The target is the chromosome segregation protein ParM from Enterobacteriaceae: MNNANMLEDGTEHRLERFSRIQKDALVLLLLCKEKGTAIVPFTRLLGFINSVPDCQVVAESNLRKSLKTLQQNGYVWKYRNKNDLTVSFELTSSGELQATSFRVRRLEAWGQADE

The starting antibody Fv, numbered sequentially along each chain (H: heavy, L: light, no prefix for the target), is: VH: QVQLVQSGAEVKKPGSSVKVSCKASGGTFSKLTISWVRQAPGQGLEYLGWINLKYDIIKYNEKFKGRVTITADKSTSTAYMELSSLRSEDTAVYYCARIATYSRNRPYFSYWGQGTMVTVSS VL: DVVMTQSPLSLPVTLGQPASISCRSSQSEIAILFYGGFYWFQQRPGQSPRRLIYKISDRDSGVPDRFSGSGSGTDFTLKISRVEAEDVGVYYCMQMLGGSSTFGQGTKLEIK

Computed backbone of the complex, before any changes:
Amino acid sequence: MNNANMLEDGTEHRLERFSRIQKDALVLLLLCKEKGTAIVPFTRLLGFINSVPDCQVVAESNLRKSLKTLQQNGYVWKYRNKNDLTVSFELTSSGELQATSFRVRRLEAWGQADE
Amino acid sequence: QVQLVQSGAEVKKPGSSVKVSCKASGGTFSKLTISWVRQAPGQGLEYLGWINLKYDIIKYNEKFKGRVTITADKSTSTAYMELSSLRSEDTAVYYCARIATYSRNRPYFSYWGQGTMVTVSS
Amino acid sequence: DVVMTQSPLSLPVTLGQPASISCRSSQSEIAILFYGGFYWFQQRPGQSPRRLIYKISDRDSGVPDRFSGSGSGTDFTLKISRVEAEDVGVYYCMQMLGGSSTFGQGTKLEIK
Repeated sequence: MNNANMLEDGTEHRLERFSRIQKDALVLLLLCKEKGTAIVPFTRLLGFINSVPDCQVVAESNLRKSLKTLQQNGYVWKYRNKNDLTVSFELTSSGELQATSFRVRRLEAWGQADE
Repeated sequence: QVQLVQSGAEVKKPGSSVKVSCKASGGTFSKLTISWVRQAPGQGLEYLGWINLKYDIIKYNEKFKGRVTITADKSTSTAYMELSSLRSEDTAVYYCARIATYSRNRPYFSYWGQGTMVTVSS
Repeated sequence: DVVMTQSPLSLPVTLGQPASISCRSSQSEIAILFYGGFYWFQQRPGQSPRRLIYKISDRDSGVPDRFSGSGSGTDFTLKISRVEAEDVGVYYCMQMLGGSSTFGQGTKLEIK
């Protein structure tokens, strides 16, 4: 898995395009990490993404699919609690870099970052 | 250091328009985000909108939809705010400012113009 | 429609004592950070406002460390640990959400 994302010159092979749900999930995980919660339960992520005003409701299945794709491409770690089967997610190093990039671009587009 | 210098006070009749200018000096105008904020006498602050000059993005407070126009002239380093269909409740000090942005890599500075008093009276 | 309520509107404080100013938003801390920002401003008598806090809790350069900001859920707070005479003025919270901004009503801080 990890080596499948590396090119011969050391450049990591990454997703060329991200869906809106994938971008939102990455940025939400970054924000949660900044607030002291690096490992975030799926249900909490679903609640956060649907608590944002003026946004289309994100179905549970769509978020699961988006997180699966992010995990398969090395942007998030997936954890499963053995006792209650709760699923949680954490940014990888690549995921954190990508989430940071999306957050900066969003801030610039909304007039909250400039030179 | 960036300075924002605004045009002088104006007295206007109801139904007319006013255009306030905001000239930036001492910095890189074409990369700034300039916000417009007003304050009626004895009242609080009210956001009108902003322009991001790097990407040419403009956002307005929906309360003023259709009455506020924000523009800029990069060749003169000047931003403008025009308010049309003036009413007496538009009497206020109008500020241009850089207030909603921050940089991750250097000290964060915000700047406010000196304010422009606009009085709307018959 | 985003609603933001600031309290108290008037805050008399004894010199050297702490002060606390609250803003309540219809939107949570995470939603605001995800789509925007949250700020505190000070306007001293006869002056233009100045920014004290951005990103809920980060102080601007040159702002004394007696000022601190925090947020939890929909509640946001500016604290002054020891009020000084120069702190007299009106304090405003402001939220930006999707590029749209709303100020609180203001809190007038006075020395008793």

Every structure and binding outcome here comes from prediction, and none has been measured.

The first step combines H:Lys54Asn and H:Thr101Glu, and predicted binding is far weaker. In the starting design, H:Lys54 forms a salt bridge with Glu115, while H:Thr101 lies along Gln112 to Asp114 and hydrogen-bonds to the aspartate. The variant has no reliable pose, but removing a positive charge and adding a negative one probably suits this acidic C-terminal tail poorly. The start remains the working design.

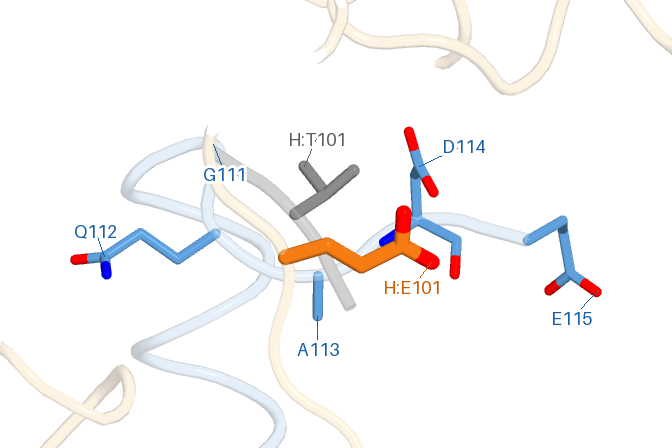
H:Thr101Glu laid onto the earlier pose beside Gly111 to Glu115, with the old side chain gray, the new one orange and target residues blue. The close-ups each come from a single predicted structure, whose polar contacts are dashed; the text goes by what most predictions agree on, which may be fewer bonds.

L:Glu29Thr scores below the working design and is dropped. The glutamate, in CDR-L1, pairs with Lys35. The mutant cannot be placed with confidence, though a short, neutral threonine could not keep that salt bridge, which is the likely cost.

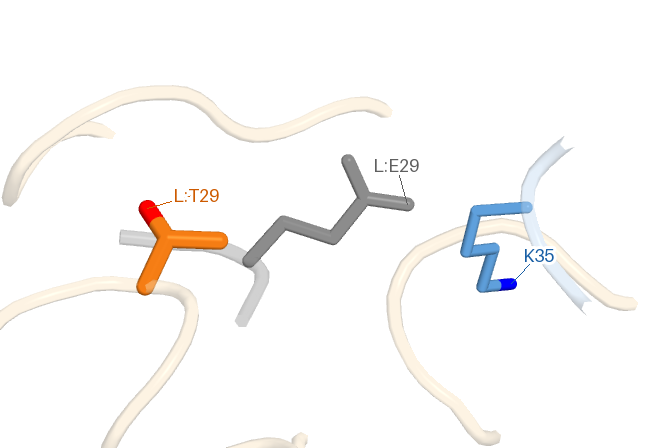
L:Glu29Thr beside Lys35.

Together, H:Tyr102Thr, L:Ile30Pro and L:Gly99Thr are predicted to be damaging. Beforehand, the CDR-H3 tyrosine rests against Leu107 and pairs its backbone with that of Gln112, the isoleucine packs against Phe48, and the glycine grazes Trp110. Lost hydrophobic packing or altered loop shapes could be responsible, but there is no trustworthy pose to tell us.

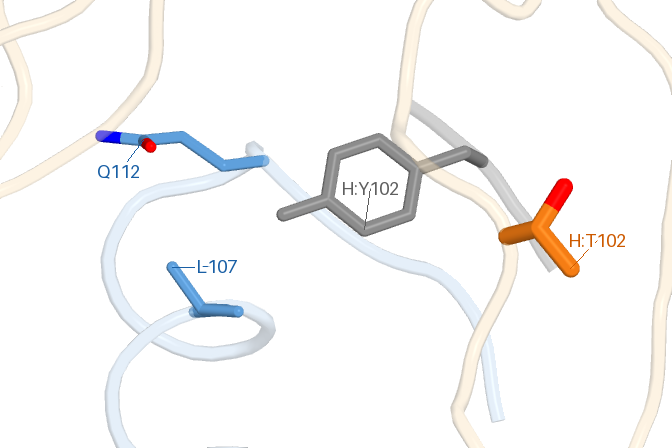
H:Tyr102Thr with Leu107 and Gln112.

With H:Thr33Ser, H:Asn105Ser and L:Gly98Lys, predicted binding is stronger, and all three enter the working design. In CDR-L3, the lysine packs against Trp110, which glycine hardly reached; its long aliphatic stem plausibly suits the indole. H:Ser33 gives up the threonine's contacts with Gly111 and Asp114, and H:105 has no stable contact either way. Nearby packing shifts, and H:Asn52 gains a hydrogen bond to the Ala109 backbone. No single mutation can take the credit.

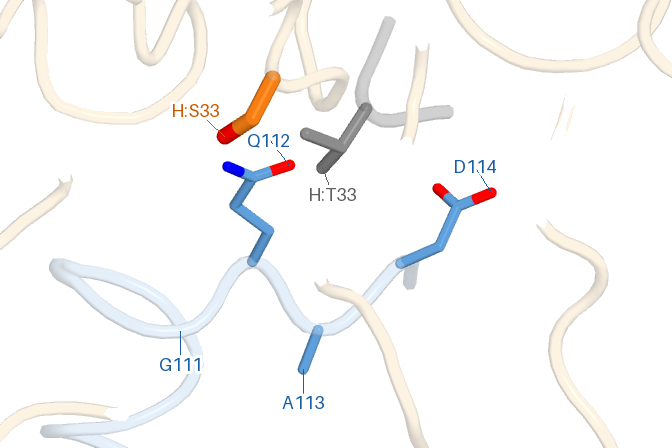
H:Thr33Ser beside Gly111 to Asp114.

The pair H:Asn52His and H:Phe109Tyr scores above the working design and is carried forward. The CDR-H2 asparagine hydrogen-bonds to the backbones of Glu108 and Ala109; histidine keeps the first bond and packs against Ala109. A polar ring may fit this helix end well, although H:109, without stable target contact in either form, could contribute indirectly.

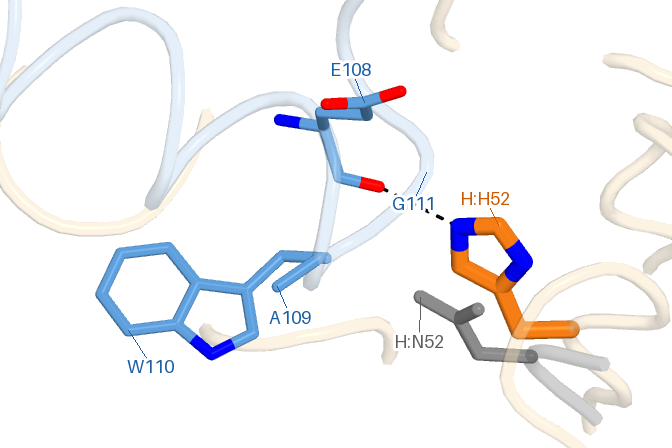
H:Asn52His beside Glu108 to Gly111.

Next, H:Ser105Asn and L:Met96Asn are predicted to be tolerated, with no gain, and are not kept. L:96 trades packing against Gln112 for a hydrogen bond to it, and L:Tyr35 picks up Cys55, while H:105 stays unengaged. The exchange appears to be roughly even.

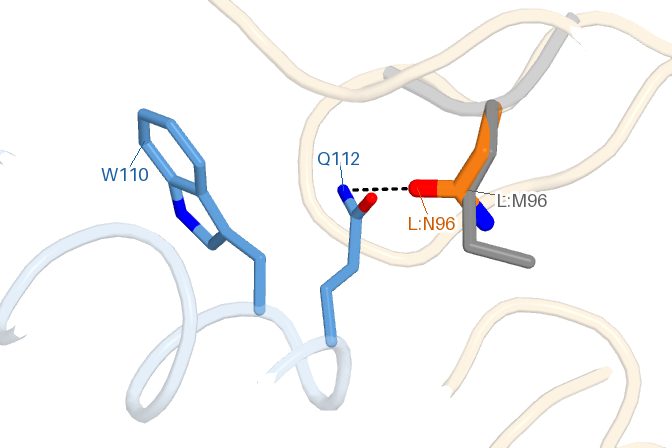
L:Met96Asn with Trp110 and Gln112.

H:Ala100Leu with H:Thr101Asn leaves predicted binding about the same, so the working design stands. Both original CDR-H3 residues only brush the tail at this stage. Leucine packs against Gln112 and Ala113, asparagine pairs backbone to backbone with Gln112, and H:Tyr102 reaches Val104. The contacts do not explain why this closer fit earns nothing.

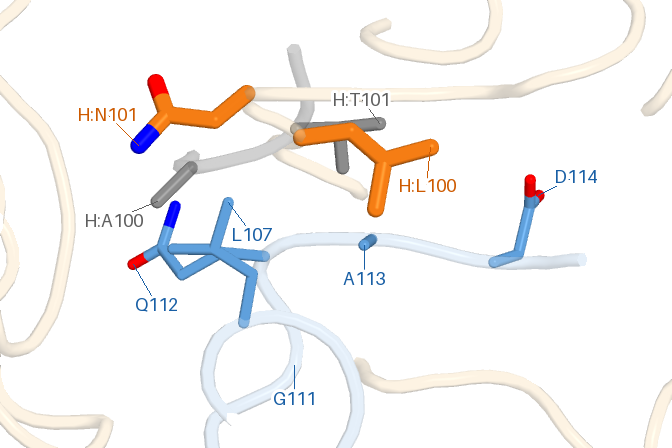
H:Ala100Leu and H:Thr101Asn with Leu107 and Gly111 to Asp114.

On its own, L:Met96Asn scores level with the working design and is set aside. This time the asparagine merely skims Trp110 and Gln112, so its earlier hydrogen bond looks unreliable. The methionine's packing against Gln112 seems dispensable too.

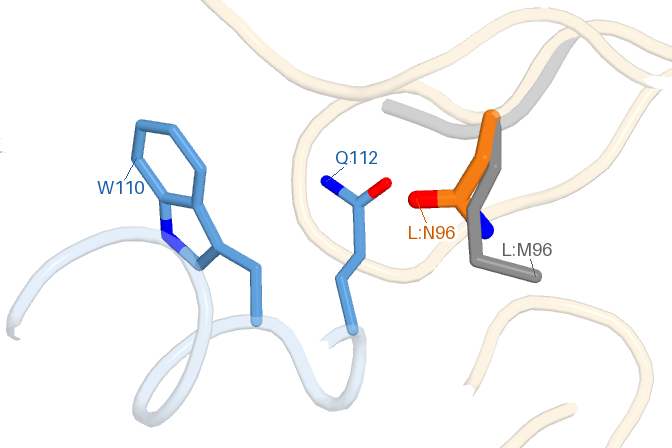
L:Met96Asn near Trp110 and Gln112.

The combination of H:Tyr102Leu, L:Glu29Phe and L:Leu33Trp scores far below the working design. H:102 loses its backbone bond to Gln112, and L:Phe29 still touches Lys35 but cannot pair with its charge. The tryptophan keeps Leu31 and adds Arg103, while L:Lys55 ends up near that like-charged arginine. Lost polar pairing and new repulsion probably outweigh the added packing.

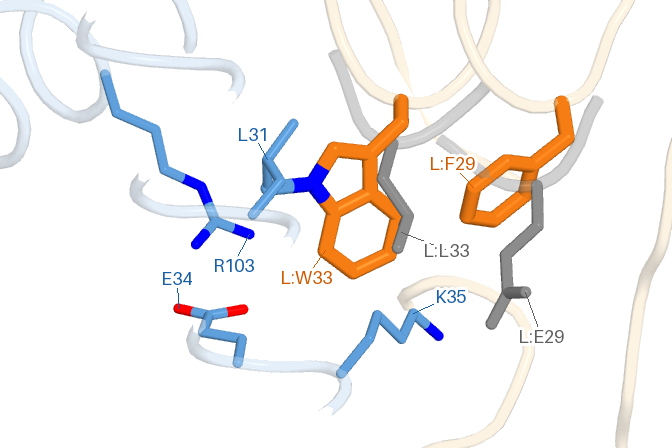
L:Leu33Trp and L:Glu29Phe with Leu31, Glu34, Lys35 and Arg103.

Introducing H:Lys31Asn, H:Thr101Tyr and L:Gly36Gln makes predicted binding much weaker. The original contacts are light: H:Lys31 with Glu115, H:Thr101 with the tail, and L:Gly36 with Leu107 and Gln112. No dependable pose emerges, so crowding around Gln112 and the loss of a positive charge near the tail are only candidate explanations.

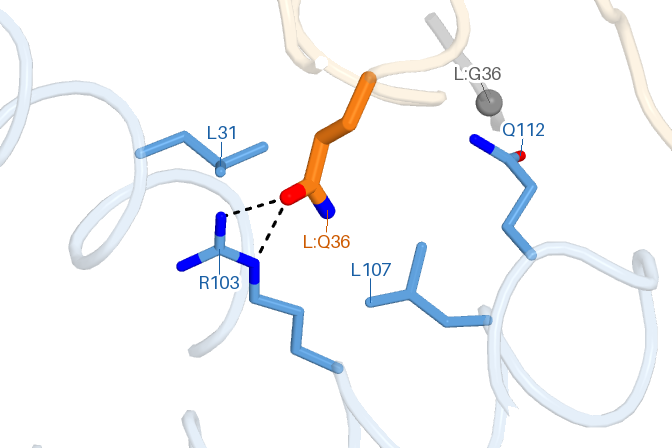
L:Gly36Gln with Leu31, Arg103, Leu107 and Gln112.

The reversion H:Ser105Asn, taken alone, is predicted to be tolerated but no better, and serine stays. Neither residue holds a stable contact with the target, which fits the flat result, even though H:Arg104 gains a contact with Val104.

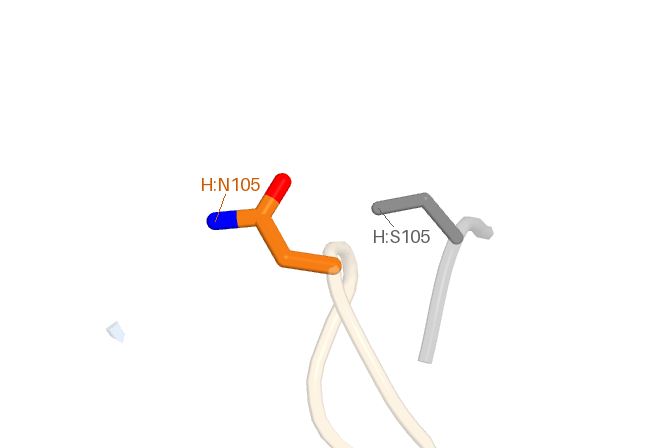
H:Ser105Asn, with the old binder laid onto the new pose and no target residue close enough to draw.

H:Tyr108Ser scores about level and is not adopted. Tyrosine and serine alike only graze Asp114, suggesting that this CDR-H3 ring contributes little to the interface.

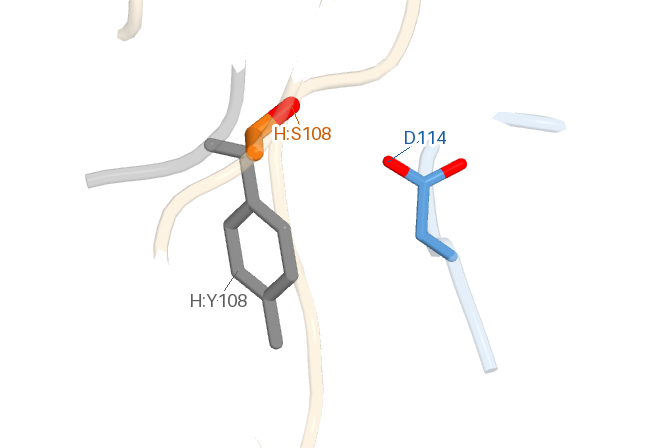
H:Tyr108Ser beside Asp114.

For H:Arg104Asp, predicted binding is weaker. Neither side chain has a persistent target partner here, so direct contacts do not account for it. A reasonable inference is longer-range repulsion, since the charge reversal makes CDR-H3 more negative near Glu108, Asp114 and Glu115.

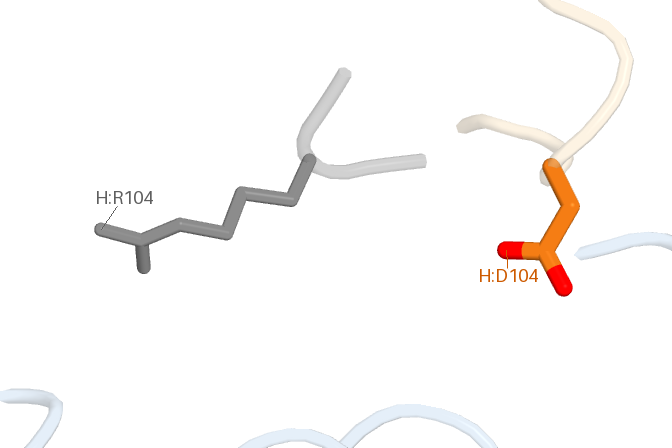
H:Arg104Asp, with the old binder laid onto the new pose and no target residue within drawing range.

H:Tyr102Pro is predicted to be damaging. The backbone bond to Gln112 gives way to a glancing contact with Asp114, and L:Tyr39 also loses its hydrogen bond to Gln112. Proline lacks an amide hydrogen, but the earlier leucine variant loses the backbone pairing too, so the tyrosine side chain may help hold the loop in register.

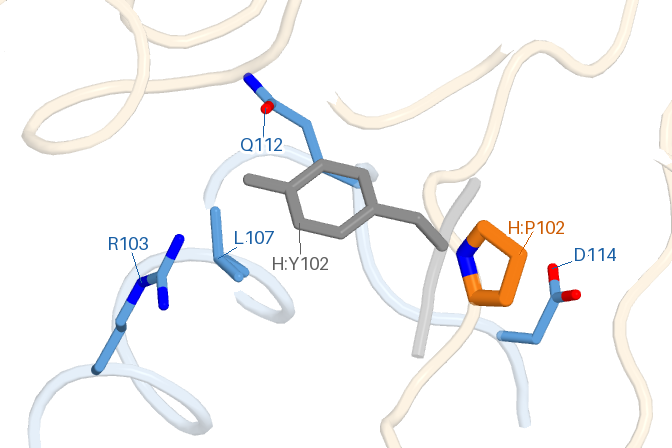
H:Tyr102Pro with Arg103, Leu107, Gln112 and Asp114.

L:Tyr39Gln is predicted to be advantageous and joins the working design. Locally it gives up a hydrogen bond to Gln112 for a faint touch. The heavy chain, however, changes its grip: H:Lys31 and H:Ser33 gain bonds from their backbones to Glu115 and Asp114 respectively, while CDR-H2 loses some contacts with Glu108 and Ala109. Perhaps the smaller side chain lets the tail settle further toward CDR-H1.

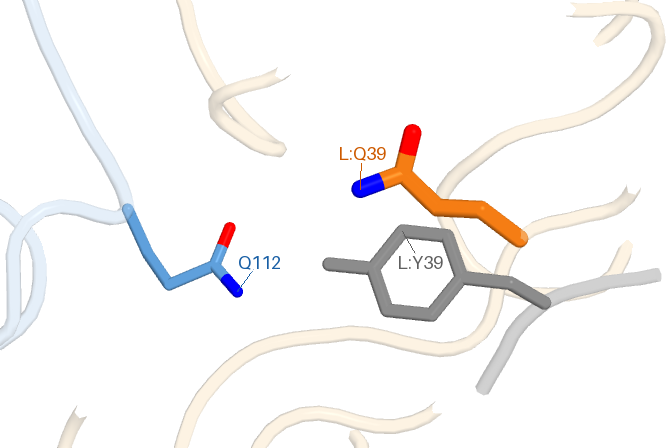
L:Tyr39Gln beside Gln112.

A step combining H:Ser105Phe, L:Phe34Met and L:Leu97Phe scores far below the working design. H:Ser105 by now hydrogen-bonds to the Glu115 backbone, and phenylalanine loses that bond; those from H:Lys31 to Glu115 and H:Thr101 to Gln112 also go. L:Met34 keeps Asp24, Leu28 and Leu31 but misses Val27 and Val52, which the broader ring covers. New contacts, including L:Phe97 against Pro53, apparently cannot compensate.

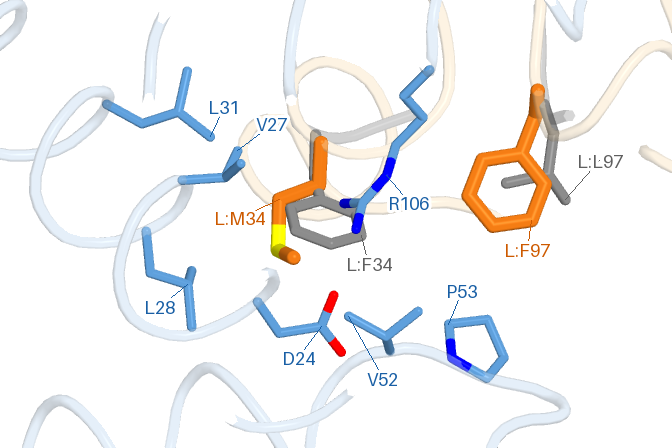
L:Phe34Met and L:Leu97Phe with Asp24, Val27, Leu28, Leu31, Val52, Pro53 and Arg106.

H:Arg98Asn plus L:Lys98Val is predicted to be severely damaging and is discarded. The arginine forms a salt bridge with Asp114, and the lysine lies against Trp110. The variant's placement is uncertain, but asparagine lacks the charge and valine probably lacks the reach, so either or both could be at fault.

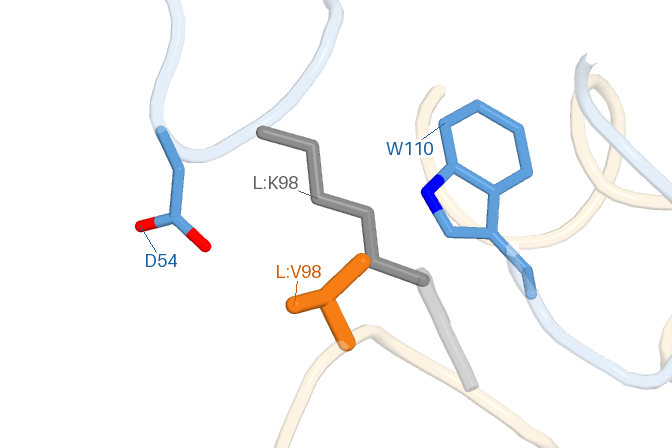
L:Lys98Val laid onto the earlier pose, with Asp54 and Trp110.

The best design carries H:Thr33Ser, H:Asn52His, H:Asn105Ser, H:Phe109Tyr, L:Tyr39Gln and L:Gly98Lys. It scores far above the start, and its interface is modelled with confidence.

Its sequence is: VH: QVQLVQSGAEVKKPGSSVKVSCKASGGTFSKLSISWVRQAPGQGLEYLGWIHLKYDIIKYNEKFKGRVTITADKSTSTAYMELSSLRSEDTAVYYCARIATYSRSRPYYSYWGQGTMVTVSS VL: DVVMTQSPLSLPVTLGQPASISCRSSQSEIAILFYGGFQWFQQRPGQSPRRLIYKISDRDSGVPDRFSGSGSGTDFTLKISRVEAEDVGVYYCMQMLKGSSTFGQGTKLEIK

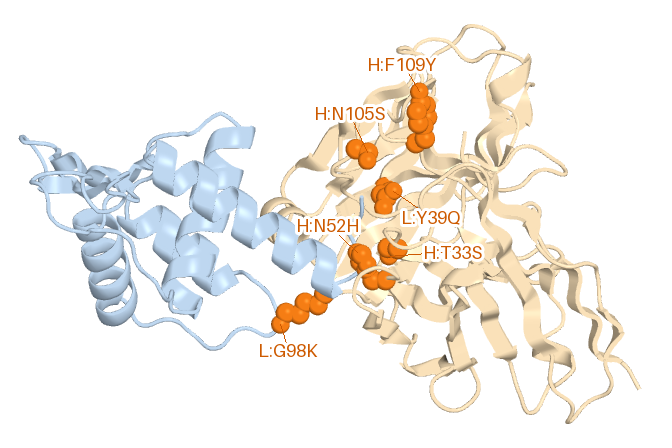
The whole final complex, with the target pale blue, the binder pale orange and side chains that differ from the start as orange spheres.

The predictions favor a binder that holds ParM's acidic end with positive charges and backbone hydrogen bonds. H:Arg98 pairs with Asp114, H:Lys54 with Glu115 and, in the final model, H:Arg104 with Glu108. The backbones of H:Lys31, H:Ser33, H:Thr101 and H:Tyr102 fasten the tail. Tyrosine is preferred at H:102, a small, neutral polar residue suits H:101, and glutamine outdoes tyrosine at L:39. Histidine at H:52 and a long lysine at L:98, against Trp110, also fit, although each arrives alongside other mutations.

On the neighboring helices and loop, the models favor hydrophobic cover from CDR-L1: L:Ile30 on Phe48, L:Leu33 on Leu31, and the rings of L:Phe34 across Val27, Leu28, Leu31 and Val52 and of L:Tyr35 on Pro53 and Trp110. At the edge, L:29 does best as an acid facing Lys35.

The changes to avoid are added negative charge in CDR-H3, lost salt bridges and proline at H:102. Bulky replacements at H:101 and L:36 are suspect, though tested only in combination, and extra contacts alone do not ensure stronger predicted binding.